The starting design is an 81-residue minibinder that has no reliably predicted position on its target, a DUF4347 domain-containing protein. All structures and outcomes described here are computed from models of the binding interface, not measured.

Target sequence: MLIYVGLDGDQADQRGAKLKALQSHFGENQSHALTLLDAASLSPSNKTRGKRLVINSHGNVNVFAGLAPEAFLQQLLAKGLGKESFEEIVLMACQVGAQSQTNSIANNFAKDLKRLLVGHGILAKLYAPRGTLTYLVHTEQKLGQTFYVVDSMHIACPERNYPLAEGLLLVQ

Starting design: MEELLKKAKEVAEKYKEYIEENGIDADLIVVLYDSETKEFVAQPLESEDRFLIIDDASLIVFYKADGSLEPIGLYVPKKRR

Mutations always refer to the binder, and each variant is built on the running best, initially the starting design.

Variant 1 combines p.Tyr18Glu in helix 1 with p.Asp56Met in a loop, where neither original residue has assignable contacts. Prediction places it below the running best. It too lacks a dependable pose, so the cause is unclear.

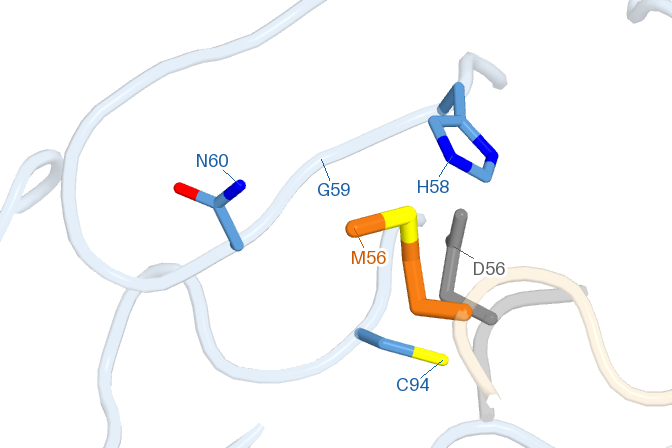
The p.Asp56Met site, with the old side chain gray, the new one orange, and target His58, Gly59, Asn60 and Cys94 blue. Throughout, dashed lines are the polar contacts of just the one model drawn; the description keeps to bonds found in a majority of the models.

Variant 2 carries p.Lys38Arg in strand 2, p.Arg50Phe in a loop, and p.Phe51Leu and p.Leu52Lys in strand 3. This form is predicted to perform worse than the running best, with no trustworthy contacts to explain why.

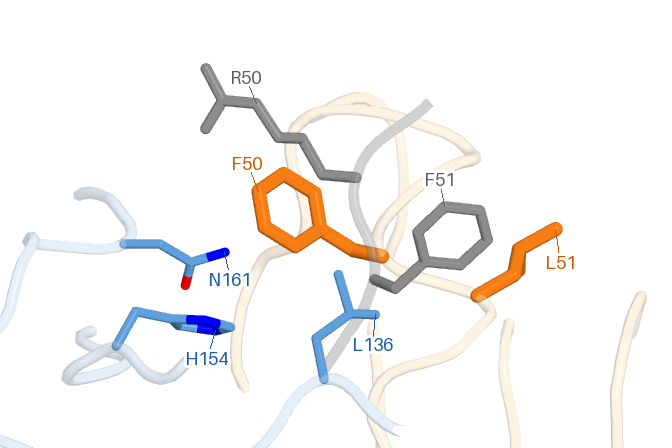
Superposed binders at p.Phe51Leu and p.Arg50Phe, with target Leu136, His154 and Asn161.

Variant 3 enlarges two loop residues through p.Thr37Tyr and p.Asp55Glu. With these in place, the binder is expected to underperform the running best, and its placement stays uncertain.

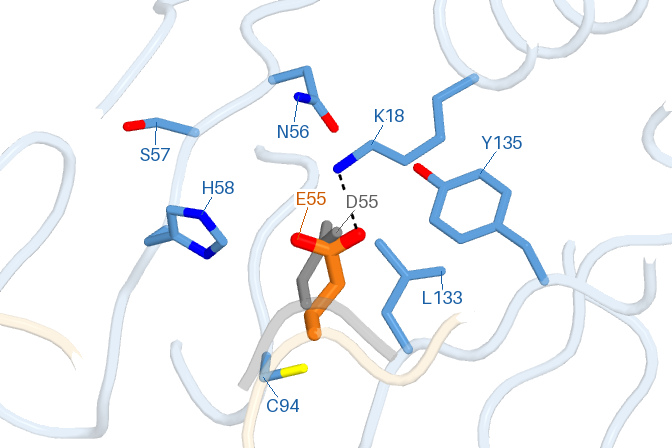
The p.Asp55Glu site, with target Lys18, His58 and Tyr135.

Variant 4 introduces p.Leu32Val and p.Asp34Ile in strand 1, and p.Lys38Arg and p.Phe40Arg in strand 2. It shows essentially no change in predicted affinity, despite the added positive charge, and is not retained.

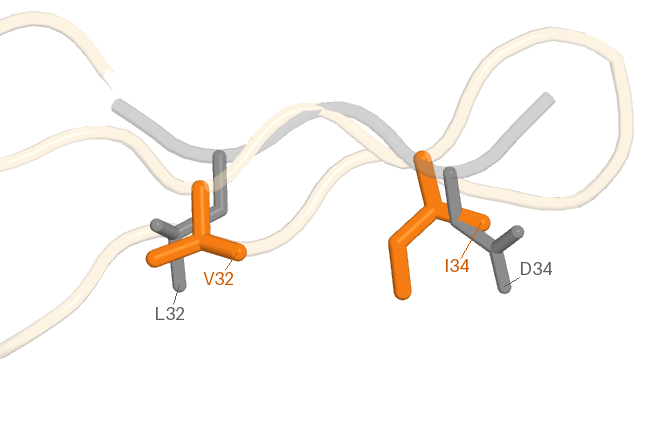
Superposed binders at p.Leu32Val and p.Asp34Ile, with no target residue nearby.

Variant 5 puts rings into strand 2 with p.Lys38His and p.Val41Phe. It is modelled as a weaker hit than the running best, again without a settled pose.

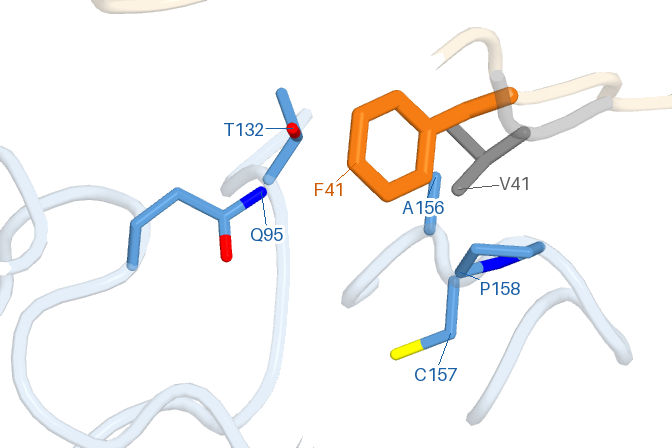
The p.Val41Phe site, with target Thr132, Ala156, Cys157 and Pro158.

Variant 6 replaces adjacent loop aspartates through p.Asp55Met and p.Asp56Glu. The prediction is that the pair weakens binding. One negative charge is removed, but no contact ties the loss to it.

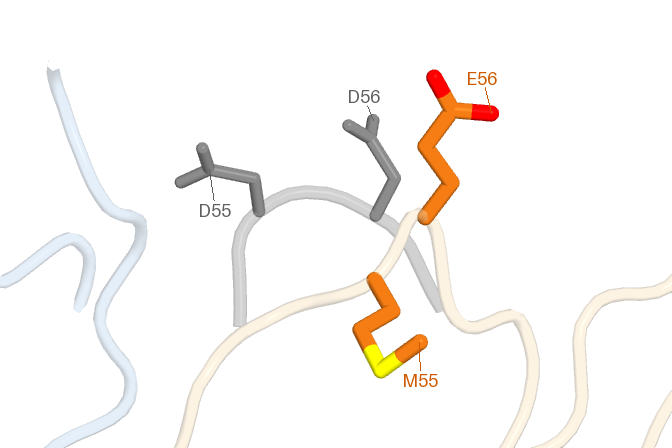
Superposed binders at p.Asp55Met and p.Asp56Glu, with no target residue in range.

Variant 7 pairs p.Phe51Ile, which removes an aromatic ring from strand 3, with the loop mutation p.Asp55Glu. Modelling places it below the running best and leaves its docking unresolved.

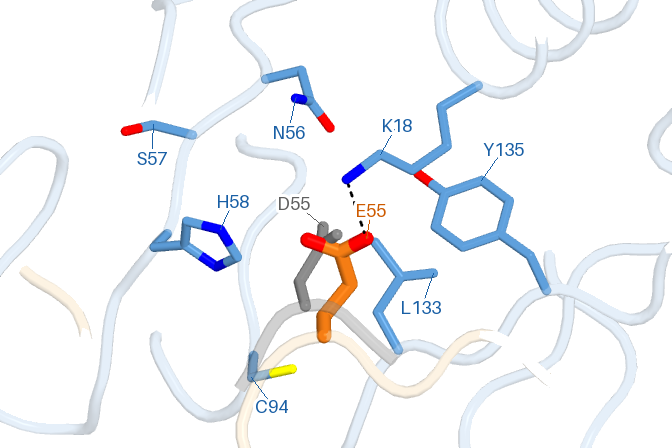
The p.Asp55Glu site, with target Lys18, His58 and Cys94.

Variant 8 shortens a strand 3 side chain with p.Ile53Val and neutralizes a loop charge with p.Asp56Asn. Although both are conservative, this form is computed to perform worse than the running best, for no visible reason.

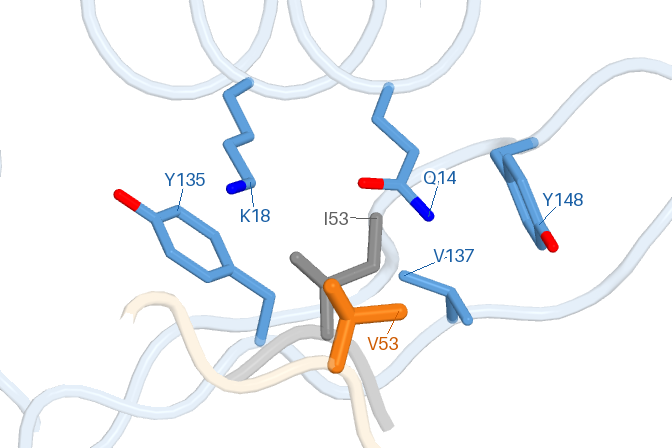
The p.Ile53Val site, with target Gln14, Lys18, Tyr135 and Val137.

Variant 9 spreads p.Tyr18Asn, p.Ala42Ile, p.Phe51Met and p.Asp55Tyr across helix 1, strands 2 and 3, and a loop. The binder is predicted to underperform the running best, and no single mutation can be blamed.

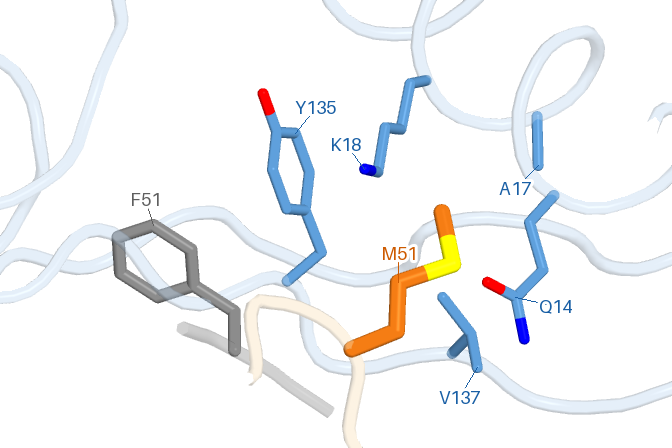
Superposed binders at p.Phe51Met, with target Gln14, Lys18, Tyr135 and Val137.

Variant 10 reverses a strand 2 charge with p.Glu39Arg and removes a loop charge with p.Asp55Ser. Computed affinity is about the same and the pose remains uncertain, so the starting design is still the running best.

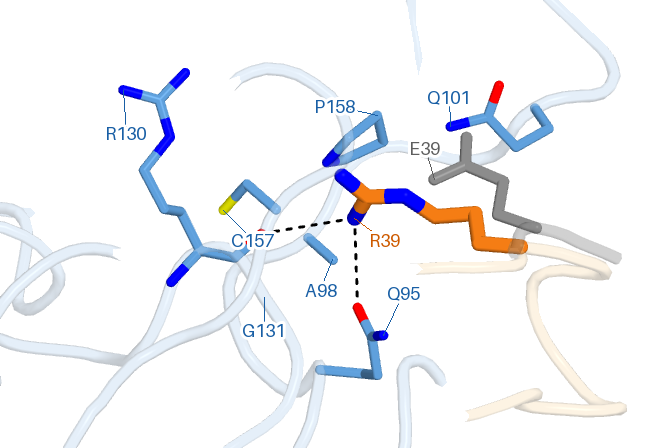
The p.Glu39Arg site, with target Gln95, Gln101, Arg130 and Pro158.

Variant 11 installs p.Phe40Tyr in strand 2 and p.Arg80Tyr in the C-terminal loop, both at positions without defined partners. It is a stronger predicted hit and becomes the running best. The binder now adopts a credible pose, although its Tyr40 only grazes target Gln101 and its Tyr80 makes no consistent contact. Direct contacts therefore do not explain the gain.

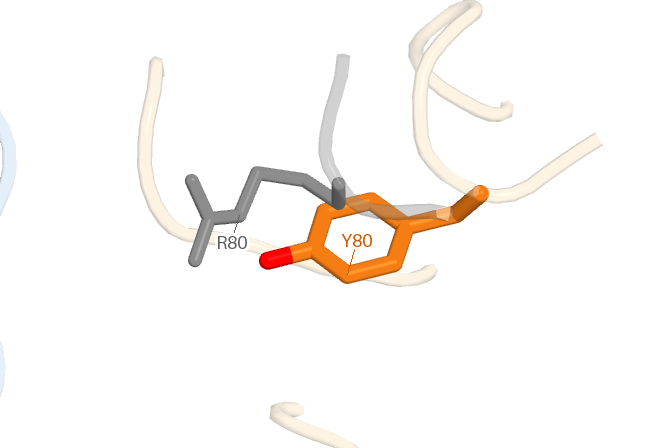
Superposed binders at p.Arg80Tyr, with no target residue nearby.

Variant 12 makes the loop mutations p.Ile24Leu and p.Lys79Glu. In the running best, binder Ile24 rests against target Glu159, and binder Lys79 against target Asp8. The pair is predicted to weaken binding greatly and is dropped. The defined pose disappears. A glutamate beside Asp8 could be repelled where lysine was complementary, though the altered branching at position 24 may also contribute.

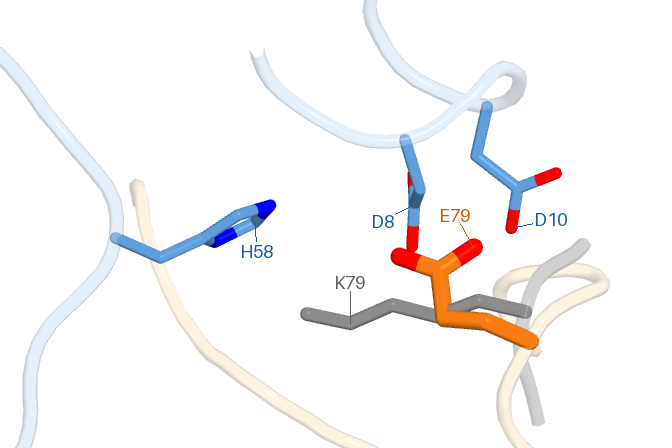
Superposed binders at p.Lys79Glu, with target Asp8, Asp10 and His58.

Variant 13 combines p.Ile24Tyr and p.Glu36Asn in loops, p.Phe51Arg in strand 3 and p.Tyr75Leu in strand 5. Beforehand, Ile24 contacts target Glu159, Glu36 hydrogen-bonds to target Asn60, and Tyr75 brushes target Gln11. Phe51 lies against target Val137 and shares a backbone hydrogen bond with it. Prediction places the variant below the running best, with no reliable pose. Arginine probably suits the nonpolar valine less well than phenylalanine does, but its effect is not isolated.

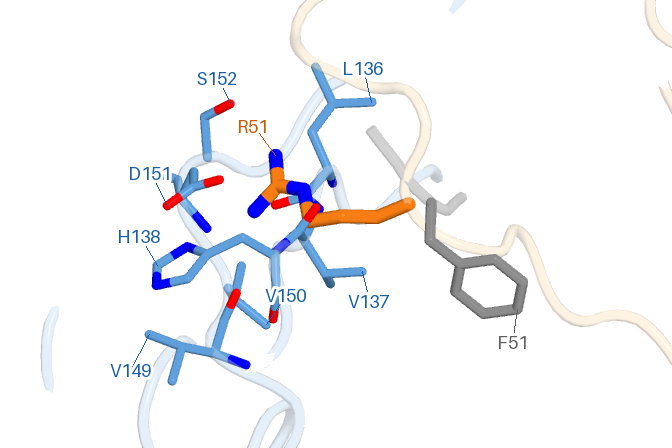
Superposed binders at p.Phe51Arg, with target Leu136, Val137, His138 and Asp151.

Variant 14 alters two acidic loop residues with p.Glu36Arg and p.Asp49Val. Glu36 hydrogen-bonds to target Asn60, while Asp49 only just reaches target Val137. This form is predicted to perform worse than the running best, which remains variant 11. No new contacts can be assigned. Both variants that replace Glu36 lose the pose, suggesting that its hydrogen bond helps this arrangement, although each carries other mutations.

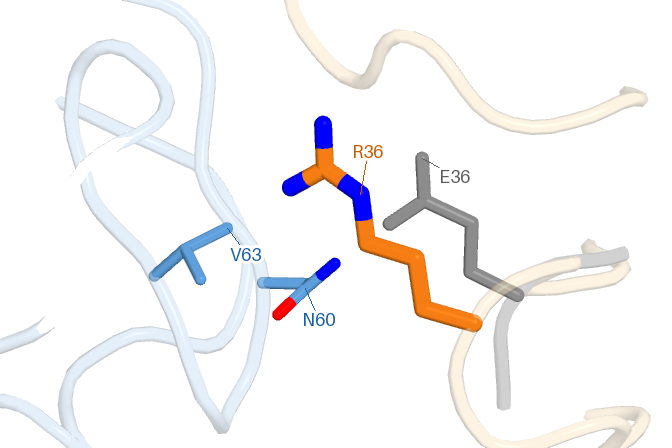
The p.Glu36Arg site, with target Asn60 and Val63.

Variant 15 introduces p.Arg50Gln and p.Ile54Val in the loops flanking strand 3. Arg50 lightly touches target Leu136, Val137 and Ser152, and Ile54 sits against target Thr134. With both mutations in place, the binder is predicted to outperform the running best by a large margin, and replaces it.

Gln50 now hydrogen-bonds to target Asp151, while Val54 keeps the Thr134 contact. The pose also shifts. Binder Thr37, Glu39 and Val41 settle against target Gln95, Pro158 and Ala156, respectively. Binder Tyr15 loses its packing against target Pro158 and its hydrogen bond to that residue's backbone, and binder Ile24 leaves target Glu159. Arginine could in principle also pair with an aspartate, so the benefit may come from the fit of two shorter side chains rather than from charge. Their contributions cannot be separated.

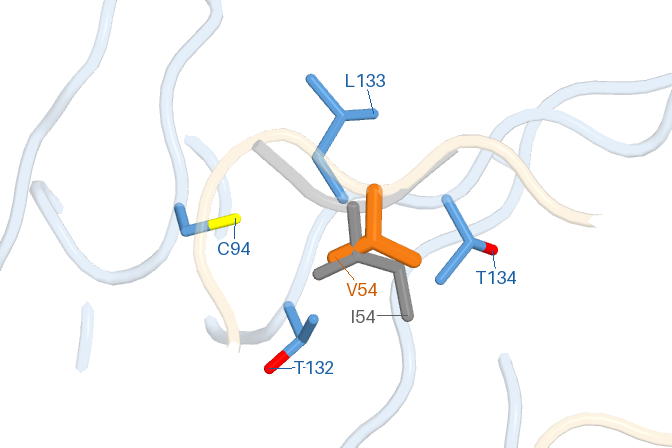
The p.Ile54Val site, with target Cys94, Thr132, Leu133 and Thr134.

Variant 16 carries p.Leu32Ile in strand 1 and p.Leu52Val in strand 3. Leu32 skims target Thr132 and Thr134, and Leu52 lies across target Thr134 and Leu136. The binder shows a gain in predicted affinity and becomes the running best. Ile32 keeps the same marginal contacts, Val52 retains only Thr134, and binder Val41 now also meets target Thr132. Both new residues are beta-branched, a shape that favors strands, so they may help by steadying the binder's sheet.

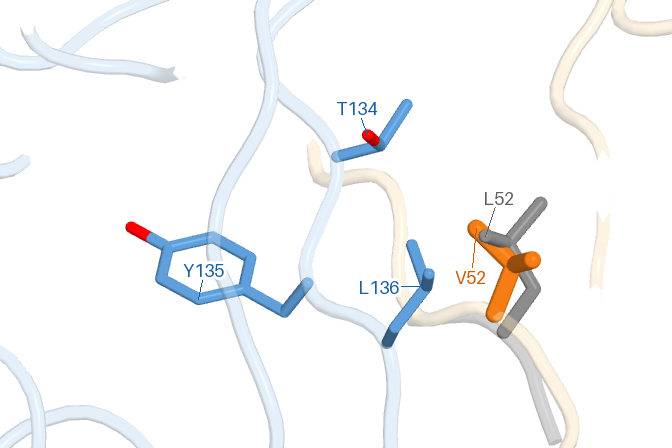
The p.Leu52Val site, with target Thr134, Tyr135 and Leu136.

Variant 17 combines p.Asp34Asn in strand 1, p.Lys38Gly in strand 2, and p.Phe62Tyr and p.Tyr63Phe in strand 4. None of the original residues touches the target consistently. The binder is modelled as a stronger hit than the running best, and all four mutations are kept.

The new residues make no steady contact either. Elsewhere, binder Tyr18 gains packing against target Arg160, and binder Ile53 loses its packing against target Tyr135. Target His58 gives up a hydrogen bond with the backbone of binder Asp55 and its contact with binder Asp56. These exchanges do not clearly explain the gain, which may be indirect.

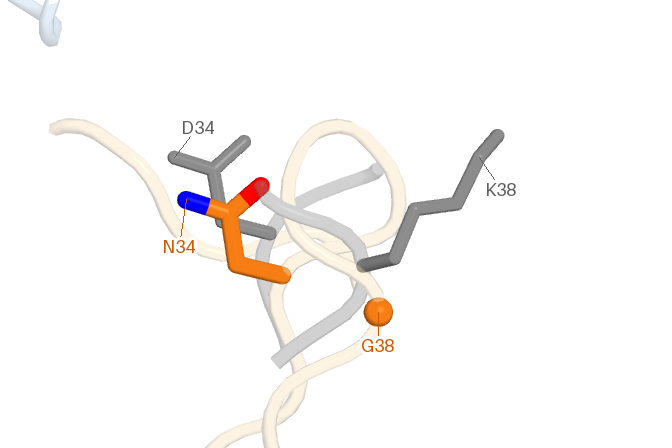
The p.Asp34Asn and p.Lys38Gly sites, with no target residue nearby.

Variant 17 is the best design overall and also carries the mutations of variants 11, 15 and 16. It is predicted to bind far better than the starting design, through a confidently modelled interface.

Final design: MEELLKKAKEVAEKYKEYIEENGIDADLIVVIYNSETGEYVAQPLESEDQFVIVDDASLIVYFKADGSLEPIGLYVPKKYR

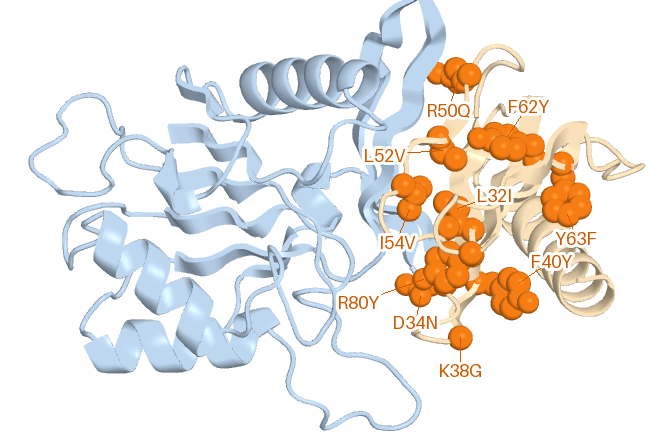
The final complex, with the target pale blue, the binder pale orange, and side chains that differ from the start as orange spheres.

For this target, the predictions favor a binder strand that pairs with a target strand, here through backbone hydrogen bonds from binder Phe51 to target Val137 and from binder Ile53 to target Tyr135. Hydrophobic side chains cover the pairing. An aromatic ring at binder position 51 meets target Val137, Thr139 and Tyr148, and an isoleucine at 53 meets target Gln14, Lys18 and Val137. Compact valines suit the neighboring positions: in the final model, Val52 joins binder Leu45 against target Leu136, and Val54 covers target Thr134.

Binder strand 2 supplies a second patch. A small hydrophobic residue at 41 fits among target Thr132, Ala156, Cys157 and Pro158. Binder Gln43 hydrogen-bonds to target Thr134 and Asn161, with the latter also engaging binder Pro44 and the Ala42 backbone. At the margins, the models favor a neutral amide at binder position 50 for target Asp151, an aspartate at 55 for a salt bridge with target Lys18, and a tyrosine at 18 against target Arg160.

The predictions argue against replacing binder Phe51, enlarging Val41, shortening Ile53, or replacing Asp56, which rests against target Cys94. They also discourage longer side chains at binder position 55 and an acidic residue facing target Asp8. These cautions are tentative, because each comes from variants with several mutations and no dependable pose.